Engineer: The target is deoxyribose-phosphate aldolase from Clostridia, and the site spans several helices and the adjoining loops and strands. Its sequence is: MKQQNKVLNAKEIAKMIDYPMLKPEMTDEEVIEGCKIANEYSVATVCVRPYDVATCKKILENSEVLISAVIGFPHGNSTTAAKLYEAIKAMEDGAVELDIVMPIGKIRSGDWDYVKEDVRTVTEACHERNVLVKIIFENAYLTNEEIAKCCKLCEELKVDFVKTSTGFAGTGATLEHIKLMRESCGPQVAIKASGGIRTLEQVLELYKAGATRIGTSATQKIMEEVK

Our first template is an 86-residue minibinder: DRRERRRRRERRRRSRKGRDPEINAFFDRLDEAAERGAGPEVDDEGLDWEERIEARTRGRREQEAAGLRGPPSDDFVDRVEEVFDR

Analyst: Every structure and binding outcome we discuss is computed, not measured.

Engineer: Would mutating the binder's phenylalanine 76 to leucine and arginine 79 to glutamate hurt binding?

Analyst: In helix 4, Phe76 rests against target Ala125 and Glu128, and Arg79 pairs with target Glu124. Yes, it's predicted to hurt. No reliable pose emerges; glutamate may repel Glu124, and leucine may cover less surface.

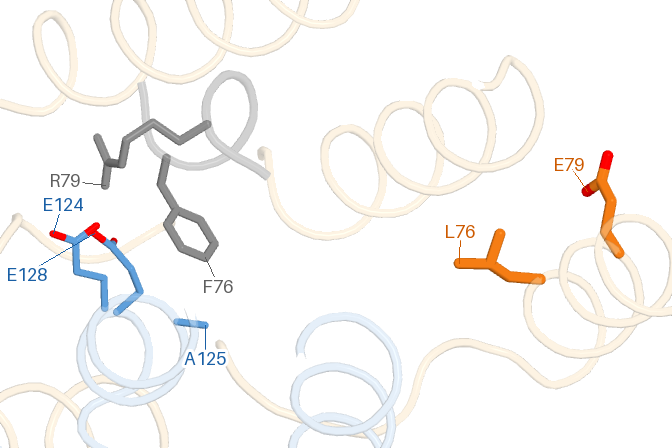
Phenylalanine 76 to leucine and arginine 79 to glutamate, overlaid near target Glu124, Ala125 and Glu128, with old side chains gray, new ones orange and target residues blue. Throughout, dashed lines are the polar contacts of just the one model drawn; the text follows the consensus of the predictions, so the two can differ.

Engineer: How does affinity change with arginine 52 to serine and glycine 70 to arginine?

Analyst: Arg52, in helix 3, hydrogen-bonds to the target backbone at Val159 and Gln188; loop residue Gly70 grazes target Glu128 and Arg129. Predicted affinity falls sharply. Placement is uncertain, but serine is probably too short for those bonds.

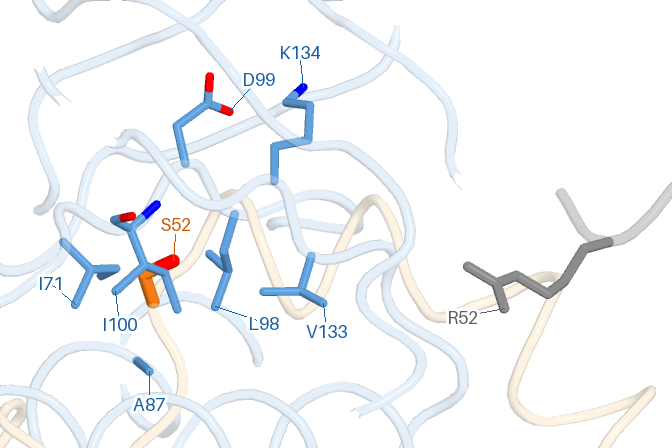
Arginine 52 to serine, overlaid on the template's pose, with target Leu98, Asp99 and Val133.

Engineer: How would a mutant carrying glycine 59 to tyrosine, glycine 70 to tyrosine and valine 83 to isoleucine fare?

Analyst: The glycines skim the target's Glu128 to Asn130 stretch, while Val83 meets target Thr80, Ala81 and Leu84. Likely far worse than the template. It finds no dependable pose, perhaps because the larger side chains crowd the interface.

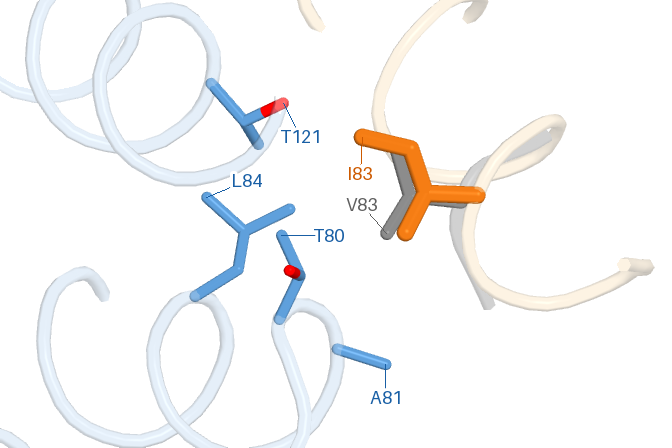
Valine 83 to isoleucine, beside target Thr80, Ala81 and Leu84.

Engineer: Does the binder gain or lose affinity with proline 40 to isoleucine and proline 72 to valine?

Analyst: These loop prolines brush target Asn130 and Glu128, respectively. It gains substantially in predicted affinity and becomes the template. Ile40's backbone hydrogen-bonds to Asn130, while Val72 stays peripheral. Binder Arg56, Gln63 and Ser73 add hydrogen bonds, and Arg69 loses one. Removing the prolines may let the loops settle better.

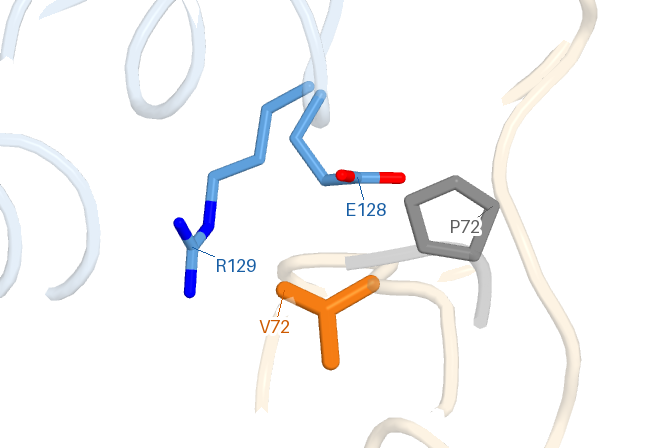
Proline 72 to valine, beside target Glu128 and Arg129.

Engineer: Would glutamate 22 to leucine, isoleucine 40 to arginine and arginine 52 to glutamine hurt?

Analyst: Glu22 grazes target Tyr85, Ile40 bonds to target Asn130, and Arg52 holds the target backbone. Yes, it's predicted to hurt badly. No convincing pose results. As with serine, losing arginine's reach and charge at 52 could contribute.

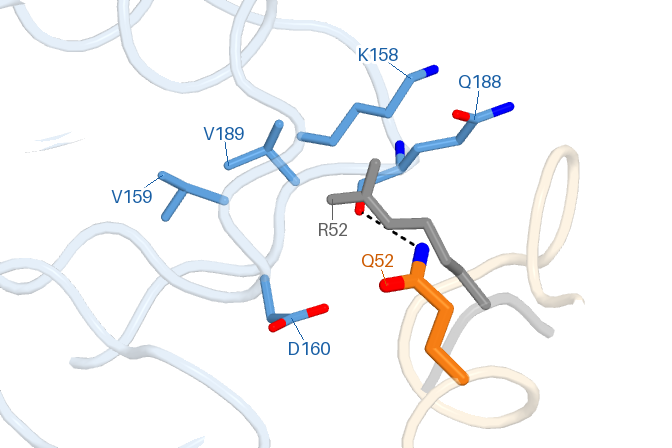
Arginine 52 to glutamine, near target Lys158, Val159 and Gln188.

Engineer: Describe the effect of arginine 60 to tryptophan, valine 72 to histidine and phenylalanine 76 to valine.

Analyst: Arg60 lies against target Val96 and Asn130, Val72 skims the surface, and Phe76 covers target Ile88, Ala125 and Glu128. Predicted affinity falls steeply. Trp60 meets target Leu66 and Val96, His72 hydrogen-bonds to Glu128, and Val76 touches target Leu84. These contacts apparently cannot replace the originals.

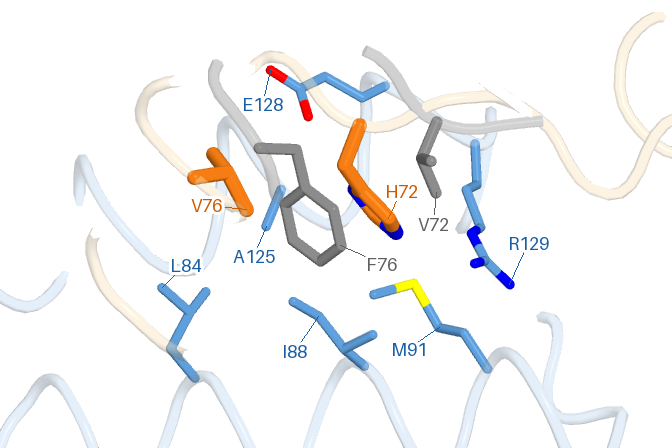
Phenylalanine 76 to valine and valine 72 to histidine, overlaid near target Ile88, Ala125 and Glu128.

Engineer: Were the binder to carry arginine 29 to tryptophan and leucine 47 to proline, how would it fare?

Analyst: Arg29, in helix 2, pairs with target Glu92 near the like-charged Lys89; loop residue Leu47 brushes target Gln188. Likely much worse than the template. The pose is unresolved; losing the salt bridge or constraining the loop could be responsible.

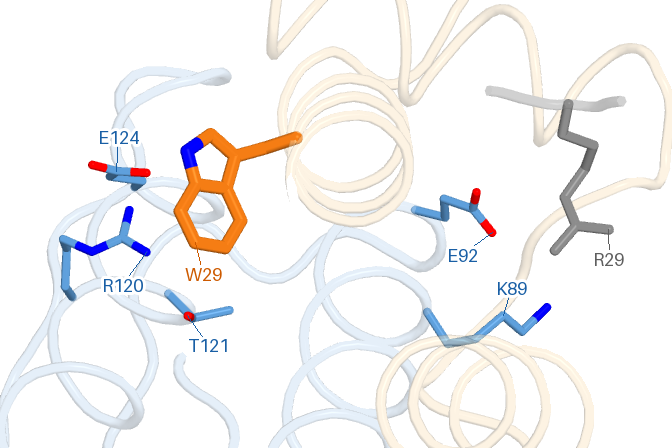
Arginine 29 to tryptophan, overlaid near target Lys89 and Glu92.

Engineer: Is affinity gained or lost with glycine 59 to alanine, leucine 68 to arginine and valine 80 to alanine?

Analyst: Gly59 grazes target Asn130, Leu68 has no lasting contact, and Val80 meets target Leu84. The mutant gains predicted affinity and becomes the template. Ala59 nestles against Asn130, Arg68 stays free, Ala80 hardly reaches Leu84, and binder Leu30 picks up target Ile88. Alanine may steady helix 3, though no mutation is isolated.

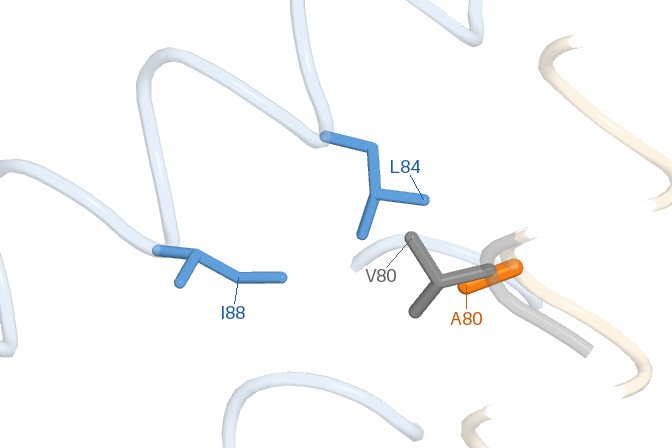
Valine 80 to alanine, beside target Leu84 and Ile88.

Engineer: Would phenylalanine 26 to leucine, aspartate 28 to glutamate and aspartate 44 to glutamate hurt?

Analyst: In helix 2, Phe26 presses on target Tyr85 and Ile88, while Asp28 has no steady partner. Loop residue Asp44 pairs with target Lys158. Yes, it's predicted to hurt greatly. The binder shifts: Leu26 also reaches target Ala81 and Leu84, Glu44 loses the pairing, and binder Trp49 leaves target Pro187. The aromatic ring may help set the pose.

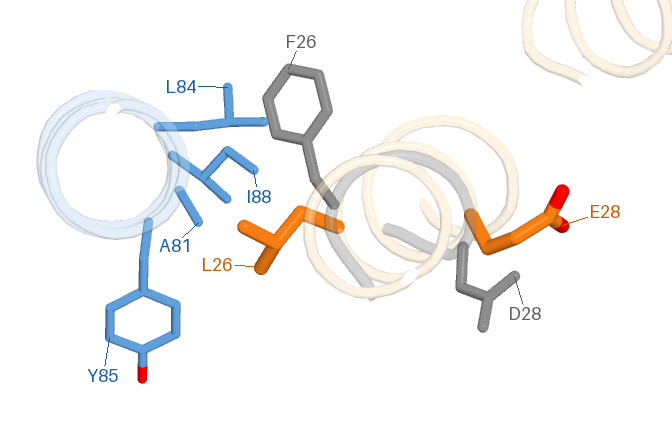
Phenylalanine 26 to leucine and aspartate 28 to glutamate, overlaid near target Tyr85 and Ile88.

Engineer: What happens to affinity with phenylalanine 26 to leucine and threonine 57 to asparagine?

Analyst: Phe26 sits on target Tyr85 and Ile88, and Thr57, in helix 3, skims target Leu132. Predicted affinity falls sharply. The pose shifts again, leaving Leu26 on target Leu84, while Asn57 still skims Leu132. The shared leucine mutation is the likelier cause.

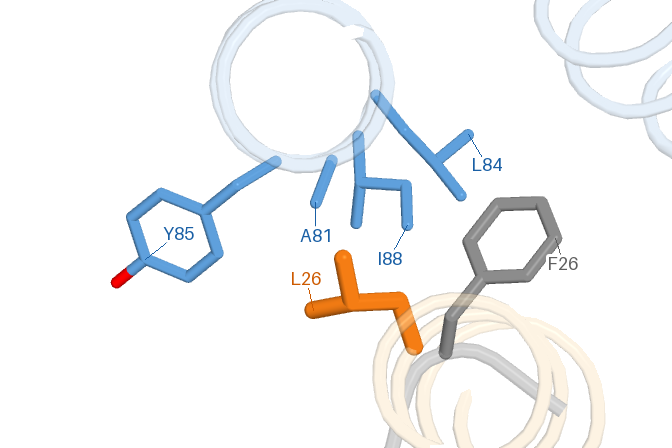
Phenylalanine 26 to leucine, overlaid near target Leu84, Tyr85 and Ile88.

Engineer: How would isoleucine 23 to valine, glutamate 45 to glutamine and arginine 56 to alanine fare?

Analyst: Ile23 brushes target Tyr85, and Glu45 lacks a steady partner. Arg56 hydrogen-bonds to target His127 and Asn130 and forms a salt bridge with Asp160. Likely far worse than the template. No trustworthy pose appears, plausibly because alanine cannot sustain that network.

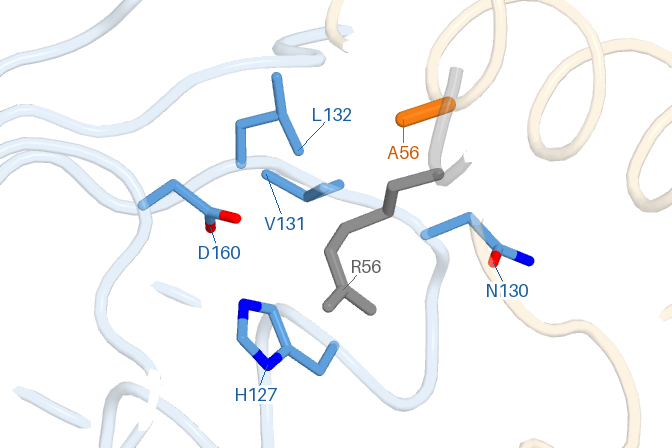
Arginine 56 to alanine, near target His127, Asn130 and Asp160.

Engineer: Does a mutant with alanine 38 to proline, arginine 69 to proline and proline 71 to alanine gain or lose affinity?

Analyst: Of these loop residues, only Pro71 keeps a contact, with target Arg129. Neither; predicted affinity is conserved, and the template stays. Pro69 and Ala71 graze Arg129, and binder Gln63 loses its bond to that residue's backbone, suggesting these contacts matter little.

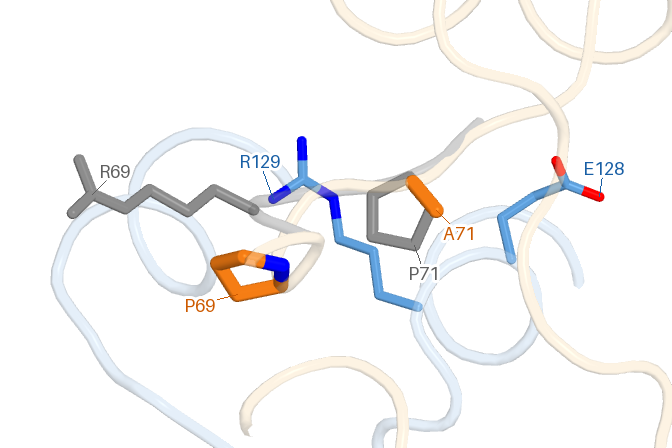
Proline 71 to alanine and arginine 69 to proline, beside target Glu128 and Arg129.

Engineer: Would aspartate 44 to glutamate with threonine 57 to asparagine hurt?

Analyst: Asp44 pairs with target Lys158, and Thr57 brushes target Leu132. No, likely no real effect, so the template stands. Glu44 only grazes Lys158, making the salt bridge look dispensable. That also points to losing Phe26 as the cause of both shifted poses.

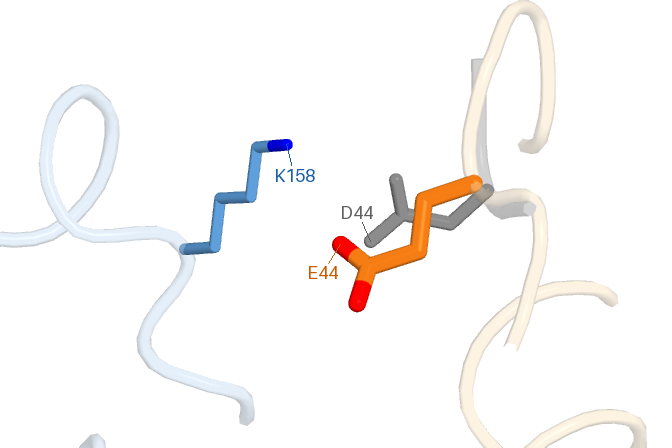
Aspartate 44 to glutamate, beside target Lys158.

Engineer: Describe the change from leucine 47 to glutamate and phenylalanine 84 to leucine.

Analyst: Leu47 skims target Gln188; binder Phe84, in helix 4, covers target Ala81, Leu84 and Tyr85. Predicted affinity falls steeply, with no clear pose. Leucine may underfill that hydrophobic patch, or the extra charge may unsettle an already acidic loop.

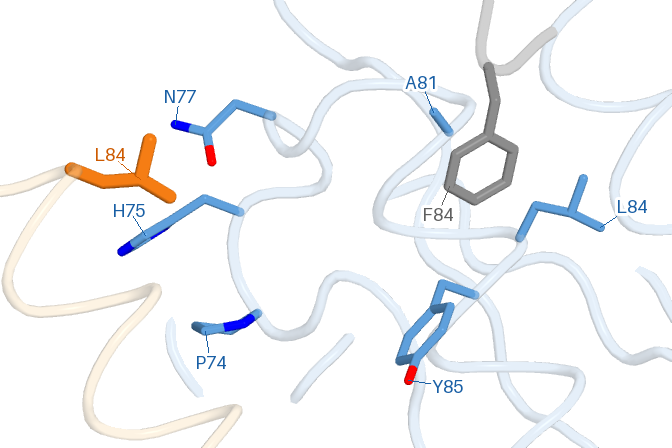
Phenylalanine 84 to leucine, overlaid near target Ala81, Leu84 and Tyr85.

Engineer: How would the binder fare with valine 42 to tyrosine, arginine 60 to glutamate and glycine 70 to serine?

Analyst: Val42 and Gly70 lightly touch target Asn130 and Arg129, respectively; Arg60 lies along target Val96 and Asn130. Likely much worse than the template. Without a reliable pose the cause is unclear, though charge reversal or lost glycine flexibility could matter.

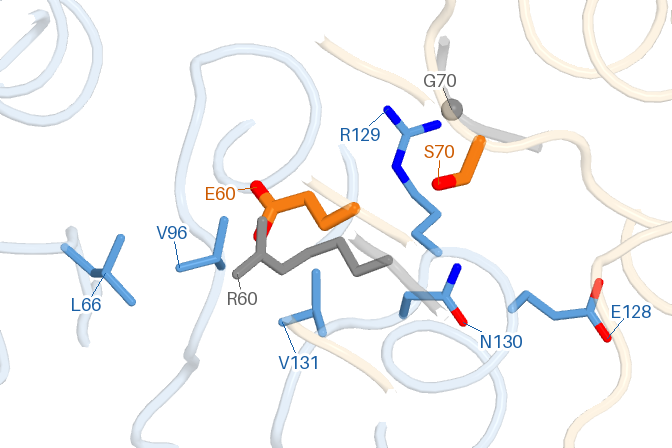
Arginine 60 to glutamate and glycine 70 to serine, near target Val96, Arg129 and Asn130.

Engineer: Is affinity gained or lost with phenylalanine 26 to leucine, aspartate 48 to leucine and arginine 60 to phenylalanine?

Analyst: Phe26 meets target Tyr85 and Ile88, Asp48 target Pro187, and Arg60 target Val96 and Asn130. The mutant loses much predicted affinity and has no settled pose. That fits the earlier losses involving positions 26 and 60, without separating their effects.

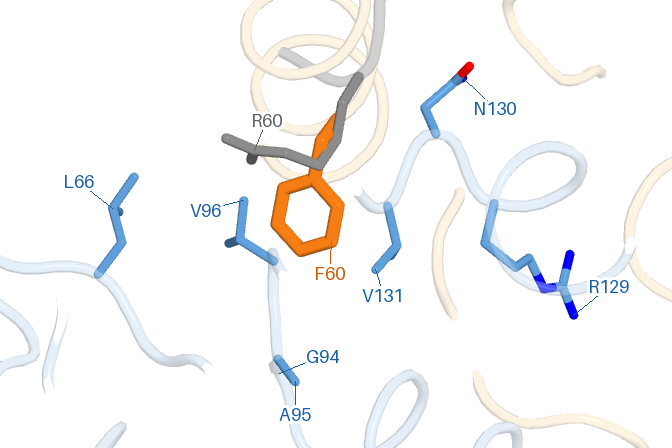
Arginine 60 to phenylalanine, near target Leu66, Val96 and Asn130.

Engineer: Which design comes out best?

Analyst: The one combining proline 40 to isoleucine, proline 72 to valine, glycine 59 to alanine, leucine 68 to arginine and valine 80 to alanine. It is predicted to bind far better than the start: DRRERRRRRERRRRSRKGRDPEINAFFDRLDEAAERGAGIEVDDEGLDWEERIEARTRARREQEAAGRRGPVSDDFVDRAEEVFDR

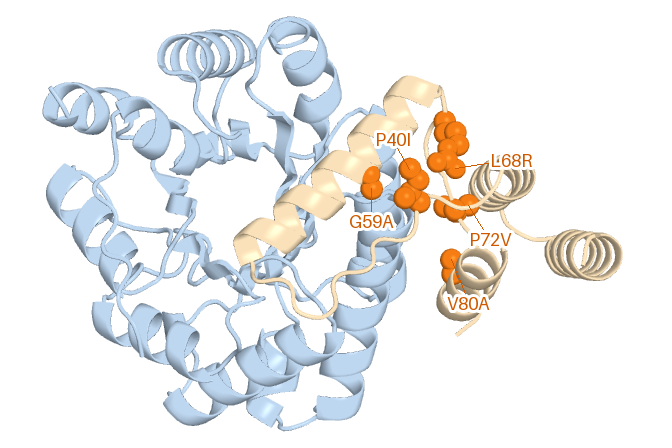
The final complex, with the target pale blue, the binder pale orange and the mutated side chains as orange spheres.

Engineer: What does this target want from a binder?

Analyst: The predictions favor aromatic rings at binder positions 26, 76 and 84, over the target's helical face around Leu84, Tyr85 and Ile88. They favor arginines at 52 and 56 for hydrogen bonds, at 60 for packing, and at 29 and 79 for salt bridges. Binder Trp49 and Ile53 supply further packing but are never varied.

They also favor the combinations that remove prolines at 40 and 72 and place alanines at 59 and 80. They disfavor shrinking the aromatics, replacing those arginines and possibly enlarging Gly70. Because the mutations come in groups, each preference remains an inference.